# Tuning a minibinder against a Bosea DUF6894 protein

The target is a DUF6894 domain-containing protein from an unclassified Bosea, and the sequence here may cover just one domain of it.

Target sequence: MPHYFFMTRAGAAVSDGIDPVELPDDGTALAEAIRSLGEMAKDELPLGVREISVTVRTAQGKTIYDARLAISVTSRSD

The site combines an exposed strand edge with a neighboring helical surface. Our 75-residue minibinder pairs its first strand with that edge and lays its second helix against the helical surface.

Starting binder: MSKKIEVKITKEIKAEKPLSKEEVARRGLRGYDRKTNRMEIILVDDDIETLAKIAARYLELIADGKGDEIPIIRN

Computed backbone of the complex, before any changes:
């Protein structure tokens, strides 16, 4: 089963993604990256974090996905 | 209180190989623009924690291949 490495970034907080994750294919790795973005957004949005990202690398060191959220928060008086 | 909070979430996925139209549909990546590799979600509410939960739910649906269950938000 292929191994993937996930590096995450939420504001200044960075995980270097050194622990391998066994997943069946690239599509599953993308799905997990998107799920991770959602979980980080849930926790970080109330704290004002504006950028969250997950980088997916293969065991060969190749970056195959870079999934990012750019979050803009605006107050309105409507 | 009449104050509203607008959260605009721009999701960008850079891939070594561009996602096919079939793969985008299968993954439920509604609003994905293949030219820019971006999609946009706009949420409005008076409570930031509610918005955070909604955003997380939508991204979970996309990850599960159920993005077509996400309501369409249009200007």
């Amino acid at each position: 089963m292929p191994h993937y490495f996930f590096m995450t970034r939420a504001g200044a907080a960075v995980s270097d993604g050194i622990d391998p994750v066994e997943l069946p294919d690239d599509g599953t790795a993308l799905a997990e990256a998107i799920r991770s973005l959602g979980e980080m957004a849930k926790d970080e949005l109330p704290l004002g974090v504006r950028e969250i990202s997950v980088t997916v690398r293969t065991a060969q060191g190749k970056t195959i996905y870079d999934a990012r959220l750019a979050i803009s928060v605006t107050s309105r008086s409507d | 209180m009449s104050k509203k909070i607008e959260v605009k979430i721009t999701k960008e996925i850079k891939a070594e190989k561009p996602l096919s139209k079939e793969e985008v549909a299968r993954r439920g990546l509604r609003g994905y623009d293949r030219k820019t590799n971006r999609m946009e979600i706009i949420l409005v509410d008076d409570d930031i924690e509610t918005l955070a939960k909604i955003a997380a739910r939508y991204l979970e649906l996309i990850a599960d291949g159920k993005g077509d269950e996400i309501p369409i938000i249009r200007n």

All structures and binding changes below are a computational model's predictions, not experimental observations. Each step mutates the parent sequence, meaning the best design so far, and is compared with it.

## The helix end and the paired strand

Step 1. How would binding shift if the binder took on Asp45 to Asn and Asp64 to Asn?

Prediction: It would probably stay about the same. Binder position 45, in the second strand, has no lasting target contact either way. At the end of the second helix, Asn64 swaps a salt bridge to the target's Arg35 for a hydrogen bond, so a neutral partner seems acceptable there. Binder Leu59 also reaches target Leu37. The parent stays.

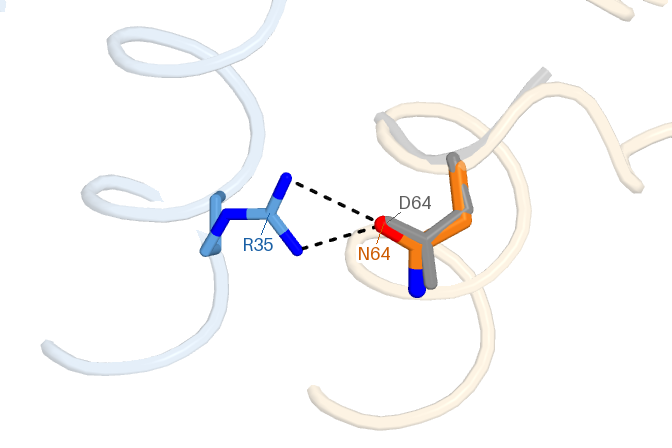
Asp64 to Asn beside target Arg35, with the old side chain gray, the new one orange and the target blue. The close-ups each come from a single predicted structure, whose polar contacts are dashed; some don't hold up in repeat predictions, and the text doesn't count them.

Step 2. Do Ile5 to Leu, Lys14 to Asn and Asp64 to Asn leave binding unchanged?

Prediction: Yes, roughly unchanged. In the first strand, binder residue 5 only grazes the target in either form. Residue 14 holds target Asp66 through a backbone hydrogen bond, which Asn supplies just as Lys does. Asn64 again hydrogen-bonds to target Arg35. None of these is kept.

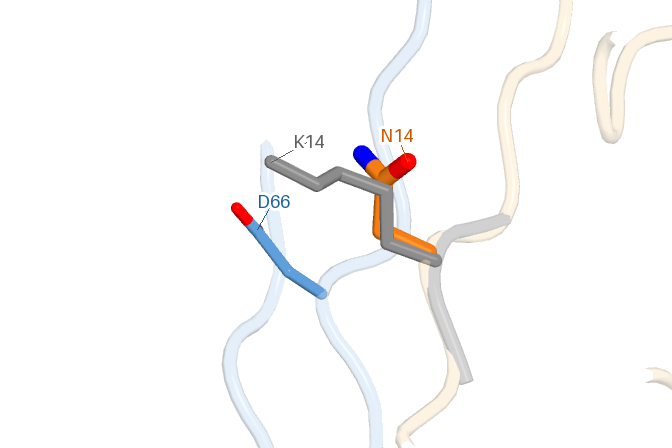
Lys14 to Asn, with target Asp66.

Step 3. Would a variant with Lys11 to Leu, Asp45 to Asn and Asp64 to Asn bind less well than the parent sequence?

Prediction: No, it would bind far better. Step 1 tested the two Asn mutations without effect, which points to Leu11. Both Lys and Leu at this first-strand position rest against target Leu69, but Leu offers a wholly nonpolar surface and probably avoids the cost of putting a charge beside it. Binder Arg27, Lys53 and Leu59 also gain contacts with target Leu30, Lys42 and Leu37, respectively. All three mutations enter the parent sequence.

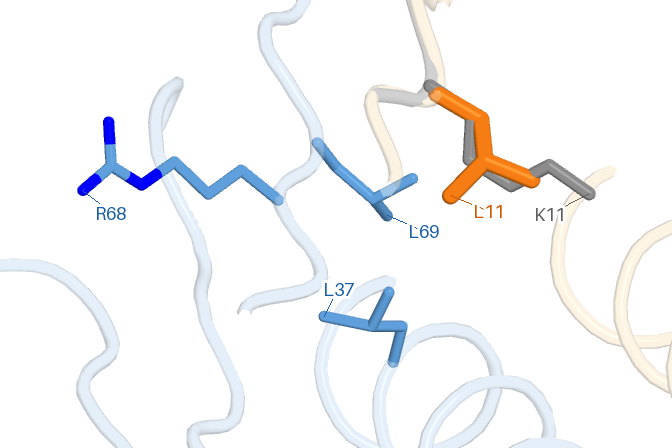
Lys11 to Leu, with target Leu37, Arg68 and Leu69.

## The helical face and the scaffold behind it

Step 4. Is Leu59 to Val deleterious to binding?

Prediction: Yes, strongly. From the binder's second helix, Leu59 touches target Ile34, Leu37, Gly38 and Leu69, spanning helix and strand. The shorter Val loses Ile34, and more distant contacts with target Val73, Pro46 and Lys42 slip too. This hydrophobic patch seems to need Leu's reach, and Leu stays.

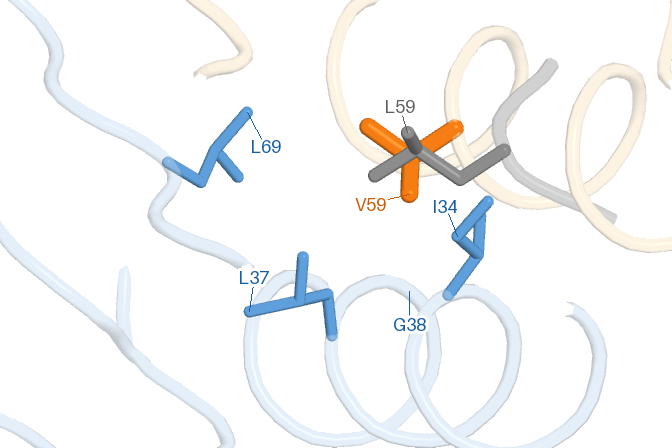
Leu59 to Val, with target Ile34, Leu37, Gly38 and Leu69.

Step 5. How would binding shift with Val24 to Ile and Tyr32 to Phe?

Prediction: It would probably strengthen. Neither binder position, 24 in the first helix or 32 in a loop, steadily touches the target before or after. Binder Glu16 gains a contact with target Ile64, but that does little to explain the result. Better packing within the binder is one possibility, and neither mutation can be credited alone. Both are carried forward.

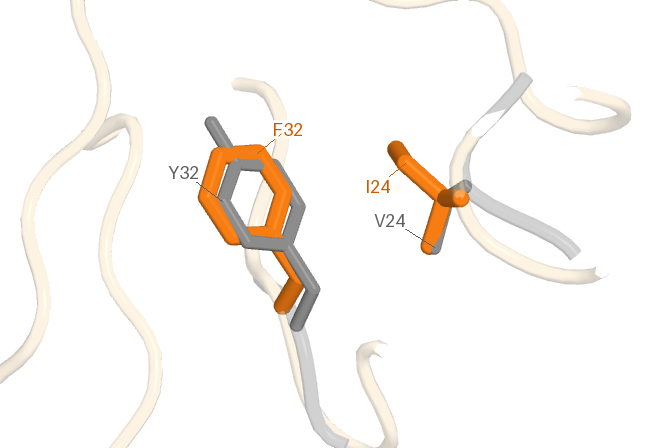
Val24 to Ile and Tyr32 to Phe, with no target residue close enough to draw.

Step 6. Do Arg38 to Ala and Ala52 to Gln leave binding unchanged?

Prediction: No, binding drops sharply. Removing Arg38 from the binder's second strand ends a close approach to the like-charged target Arg68, which looks helpful on paper. On the second helix, however, Ala52 nestles against target Lys42, Leu45 and Pro46, and Gln loses Lys42. Binder Ile48 and Glu49 leave Pro46, and binder Glu6 loses its salt bridge to target Arg76. Crowding by Gln is plausible, though the mutations are not separated. Both are dropped.

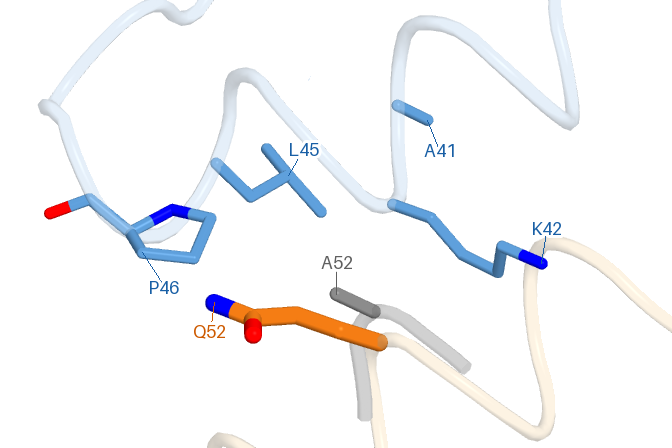
Ala52 to Gln, with target Ala41, Lys42, Leu45 and Pro46.

Step 7. Would a variant with Ile24 to Ala, Phe32 to Tyr and Asn64 to Asp bind less well than the parent sequence?

Prediction: Yes, much less well. Binder Asp64 restores the salt bridge to target Arg35, while positions 24 and 32 remain off the interface and binder Glu16 loses target Ile64. Tyr32 and Asp64 are reversions, whereas Ala24 is smaller than the original Val and may leave the binder's core underfilled. The contacts cannot settle the cause, and the parent stays.

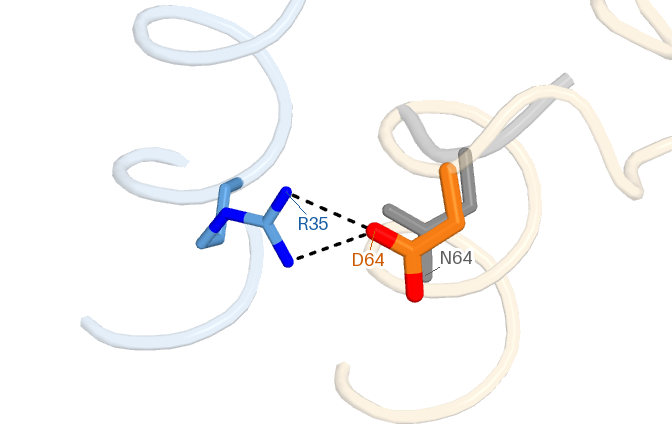
Asn64 to Asp, with target Arg35.

## Along the strand edge

Step 8. Is Glu6 to Leu deleterious to binding?

Prediction: No, it is advantageous. This first-strand residue keeps its backbone hydrogen bond to target Thr74 but gives up its contact and salt bridge with target Arg76. Exposed salt bridges often contribute little, and Leu suits a strand better than Glu does, which may be why the trade pays. Binder Arg38 also ends its close approach to target Arg68. Leu6 joins the parent sequence.

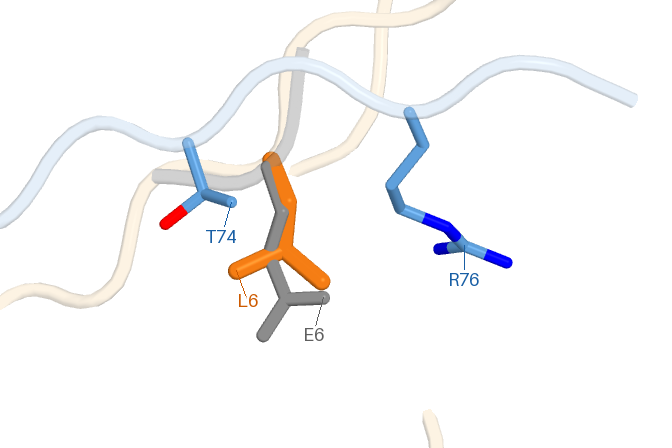
Glu6 to Leu, with target Thr74 and Arg76.

Step 9. How would binding shift if the binder took on Ala15 to Leu?

Prediction: It would likely weaken a great deal. At the end of the first strand, both side chains touch target Tyr65. With Leu, though, the adjacent binder Glu16 loses its packing against target Lys62 and Ile64, along with its backbone hydrogen bond to Ile64. The extra bulk appears to pry this end of the pairing open. Ala15 stays.

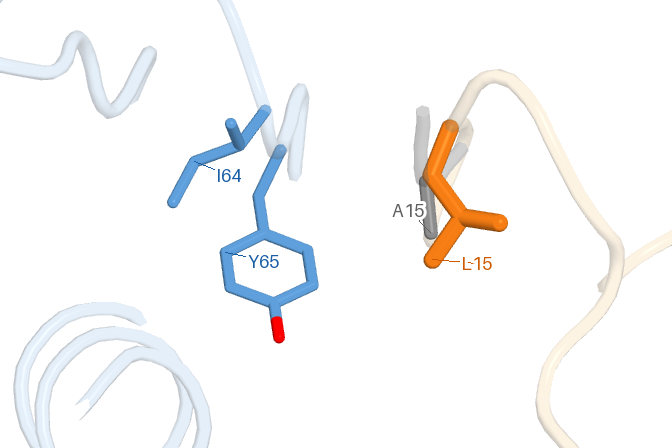
Ala15 to Leu, with target Ile64 and Tyr65.

## Where helix and strand share the site

Step 10. Do Ala55 to Pro, Leu59 to Gln and Ile62 to Met leave binding unchanged?

Prediction: No, binding falls steeply. All three lie in the binder's second helix. Ala55 only brushes target Leu45, while Pro meets Ala41, Lys42 and Leu45, but proline tends to distort a helix. Gln59 hydrogen-bonds to target Glu39 and abandons Ile34, Leu37 and Leu69. Met62 keeps the contact with target Ile34. A strained helix and lost hydrophobic packing could both contribute, and the set is discarded.

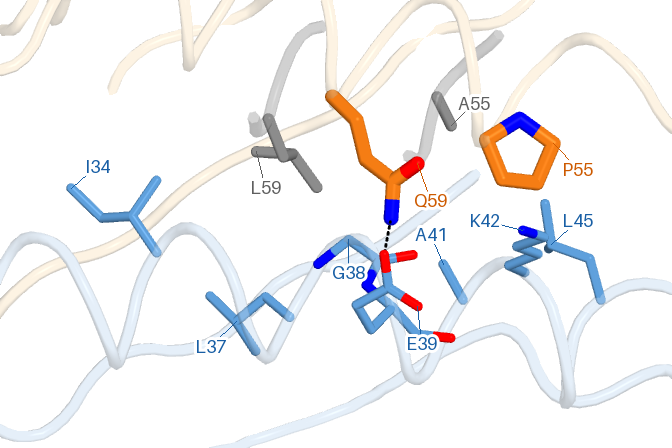
Leu59 to Gln and Ala55 to Pro, with target Ile34, Leu37, Gly38, Glu39, Ala41, Lys42 and Leu45.

Step 11. Would the Lys14 to Ile variant bind less well than the parent sequence?

Prediction: No, about as well. The backbone hydrogen bond to target Asp66 persists. With Lys, Asn and Ile all tolerated, this binder strand position seems to work through its main chain. Lys14 remains.

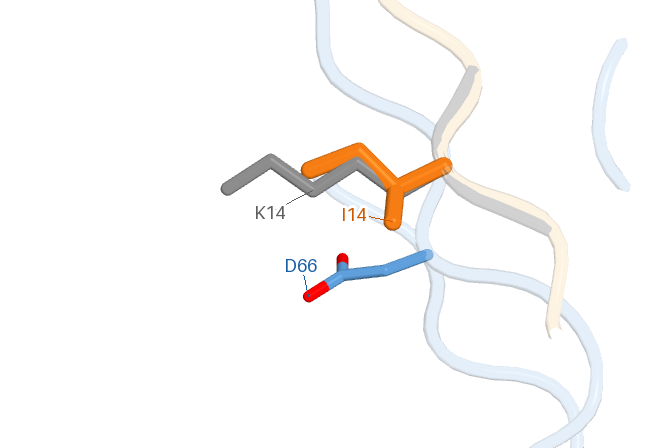
Lys14 to Ile, with target Asp66.

Step 12. Is Glu60 to Asp deleterious to binding?

Prediction: No, it is neutral. On the binder's second helix, Glu60 both leans on target Arg35 and forms a salt bridge with it. The shorter Asp keeps only the salt bridge, suggesting that the extra packing matters little. The parent keeps Glu.

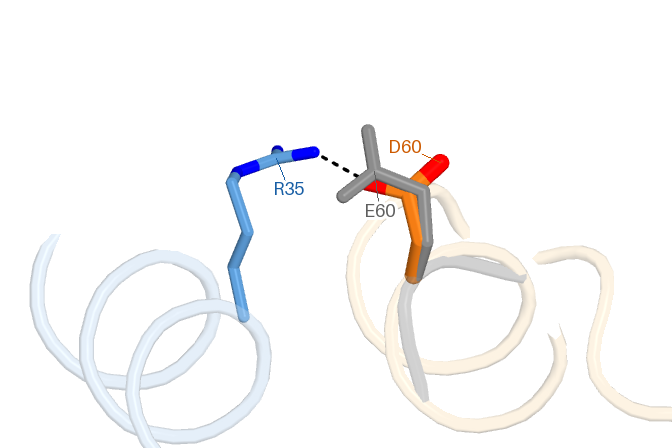
Glu60 to Asp, with target Arg35.

Step 13. How would binding shift with Leu6 to Asn, Leu19 to Val and Leu59 to Ile?

Prediction: It would likely weaken greatly. Binder Asn6 keeps the backbone bond to target Thr74, although Asn is a poor strand former. In a binder loop, Val19 loses Leu's light touch on target Leu30 and Tyr65. Ile59 misses target Leu37, and binder Glu60 loses its salt bridge to target Arg35. As with Val59, branching near the backbone may fit poorly, but any of the three could be responsible. None is kept.

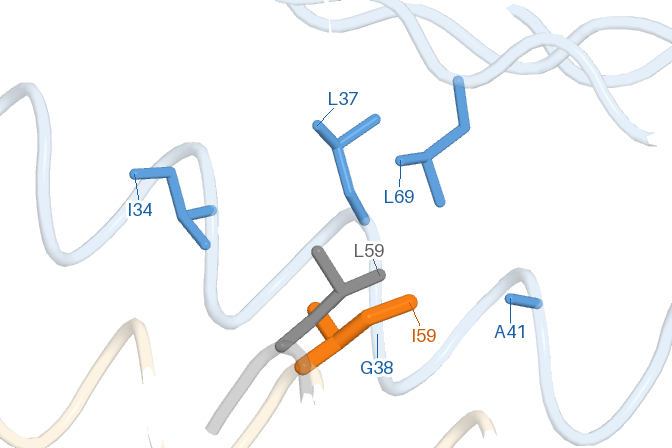
Leu59 to Ile, with target Ile34, Leu37, Gly38, Ala41 and Leu69.

## The charged rim and nearby packing

Step 14. Do Leu6 to Glu and Asn64 to Asp leave binding unchanged?

Prediction: No, binding goes down. Binder Glu6 regains its salt bridge to target Arg76, and Asp64 trades a hydrogen bond for a salt bridge to target Arg35. Steps 1 and 8 suggest that losing Leu6 is the likelier cause. Extra charge pairs evidently do not guarantee a better prediction, and the parent stays.

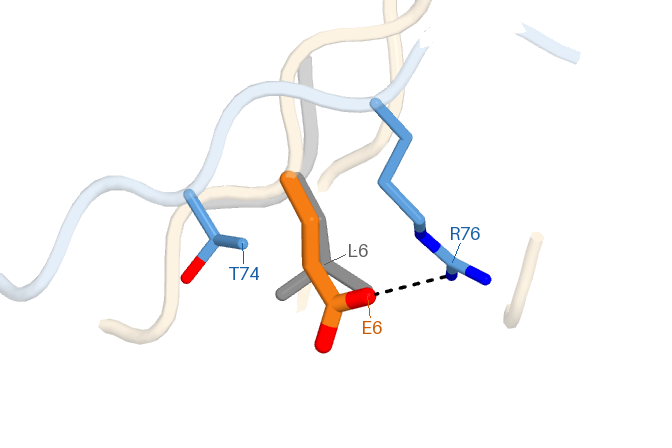
Leu6 to Glu, with target Thr74 and Arg76.

Step 15. Would the Glu49 to Arg variant bind less well than the parent sequence?

Prediction: No, about as well. Near the start of the binder's second helix, either long side chain rests against target Pro46, so the sign of the charge seems unimportant. Binder Glu60 loses its salt bridge to target Arg35 at no evident cost. Glu49 is retained.

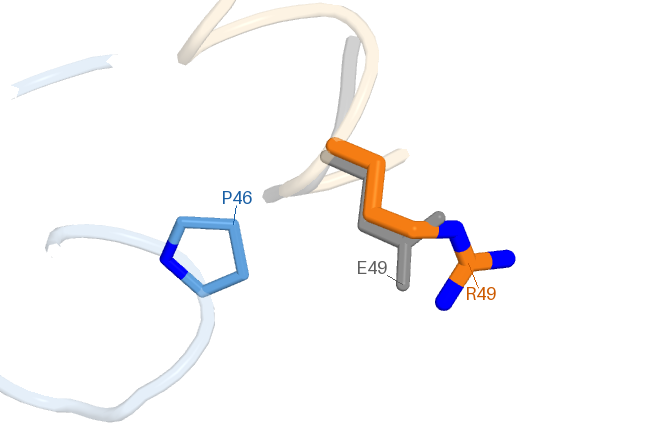
Glu49 to Arg, with target Pro46.

Step 16. Are Lys4 to Leu and Ile62 to Phe deleterious to binding?

Prediction: Yes, they are. Early in the first strand, binder Leu4 loses the backbone hydrogen bond to target Arg76 and merely skims that stretch. On the second helix, Phe62 makes only glancing contact with target Ile34, where Ile sits snugly. Binder Ile13 shifts from target Leu30 to Ile34. A frayed strand end or an ill-fitting ring could explain the loss, and both mutations are dropped.

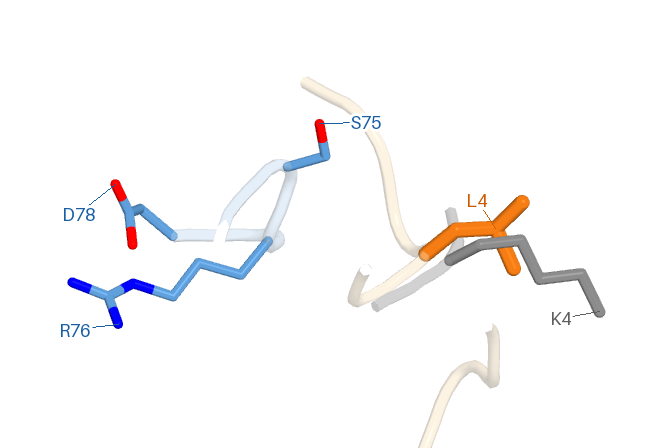
Lys4 to Leu, with target Ser75, Arg76 and Asp78.

Step 17. How would binding shift if the binder took on Ile5 to Val and Leu59 to Asp?

Prediction: It would probably weaken severely. Binder residue 5 still only grazes target Val73 and Thr74. Asp59 forms a salt bridge with target Lys42 but gives up Ile34, Leu37, Gly38 and Leu69, while binder Ile48 and Glu49 leave target Pro46. A charge on this hydrophobic patch is the likely problem, in line with the other replacements of Leu59. The parent stays.

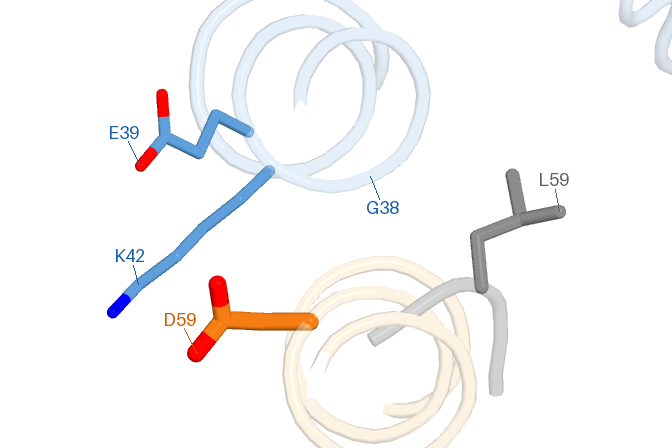
Leu59 to Asp, with target Gly38, Glu39 and Lys42, and the old binder laid onto the new pose.

## What this target wants

The best design comes from step 8 and carries Leu6, Leu11, Ile24, Phe32, Asn45 and Asn64. It is predicted to bind far better than the starting binder, with a confidently modelled interface.

Final binder: MSKKILVKITLEIKAEKPLSKEEIARRGLRGFDRKTNRMEIILVNDDIETLAKIAARYLELIANGKGDEIPIIRN

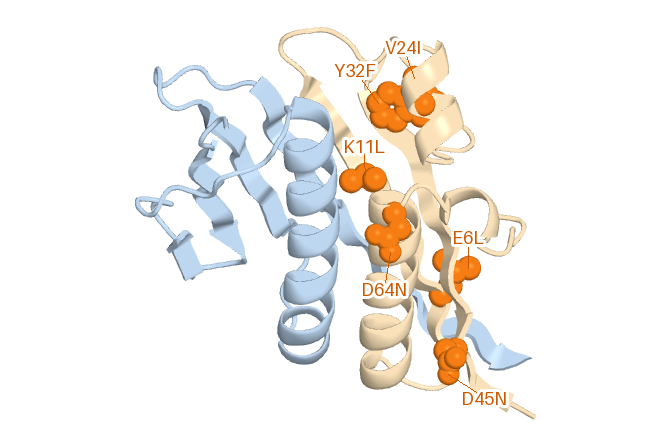
The final complex, with the target pale blue, the binder pale orange and the side chains that differ from the start as orange spheres.

The predictions favor an unbroken strand pairing, with the binder's even-numbered residues from 2 to 16 bonded to the target backbone from Asp78 back to Ile64. Along it, they favor Leu at binder position 11 against target Leu69, Leu over Glu at 6, and a small Ala at 15 beside target Tyr65. Position 14 is permissive.

On the binder's second helix, they favor Leu59 over target Ile34, Leu37, Gly38 and Leu69; every variant replacing it is predicted to bind far worse. Evidence from combined mutations also supports keeping Ala52, Ala55 and Ile62, with Ile24 and Phe32 together behind the interface. Binder positions 49, 60 and 64 accept the polar or charged alternatives tried.

The things to avoid, by these predictions, are bulk at the tight alanine positions, proline within the binding helix, and any trade of hydrophobic packing for a salt bridge.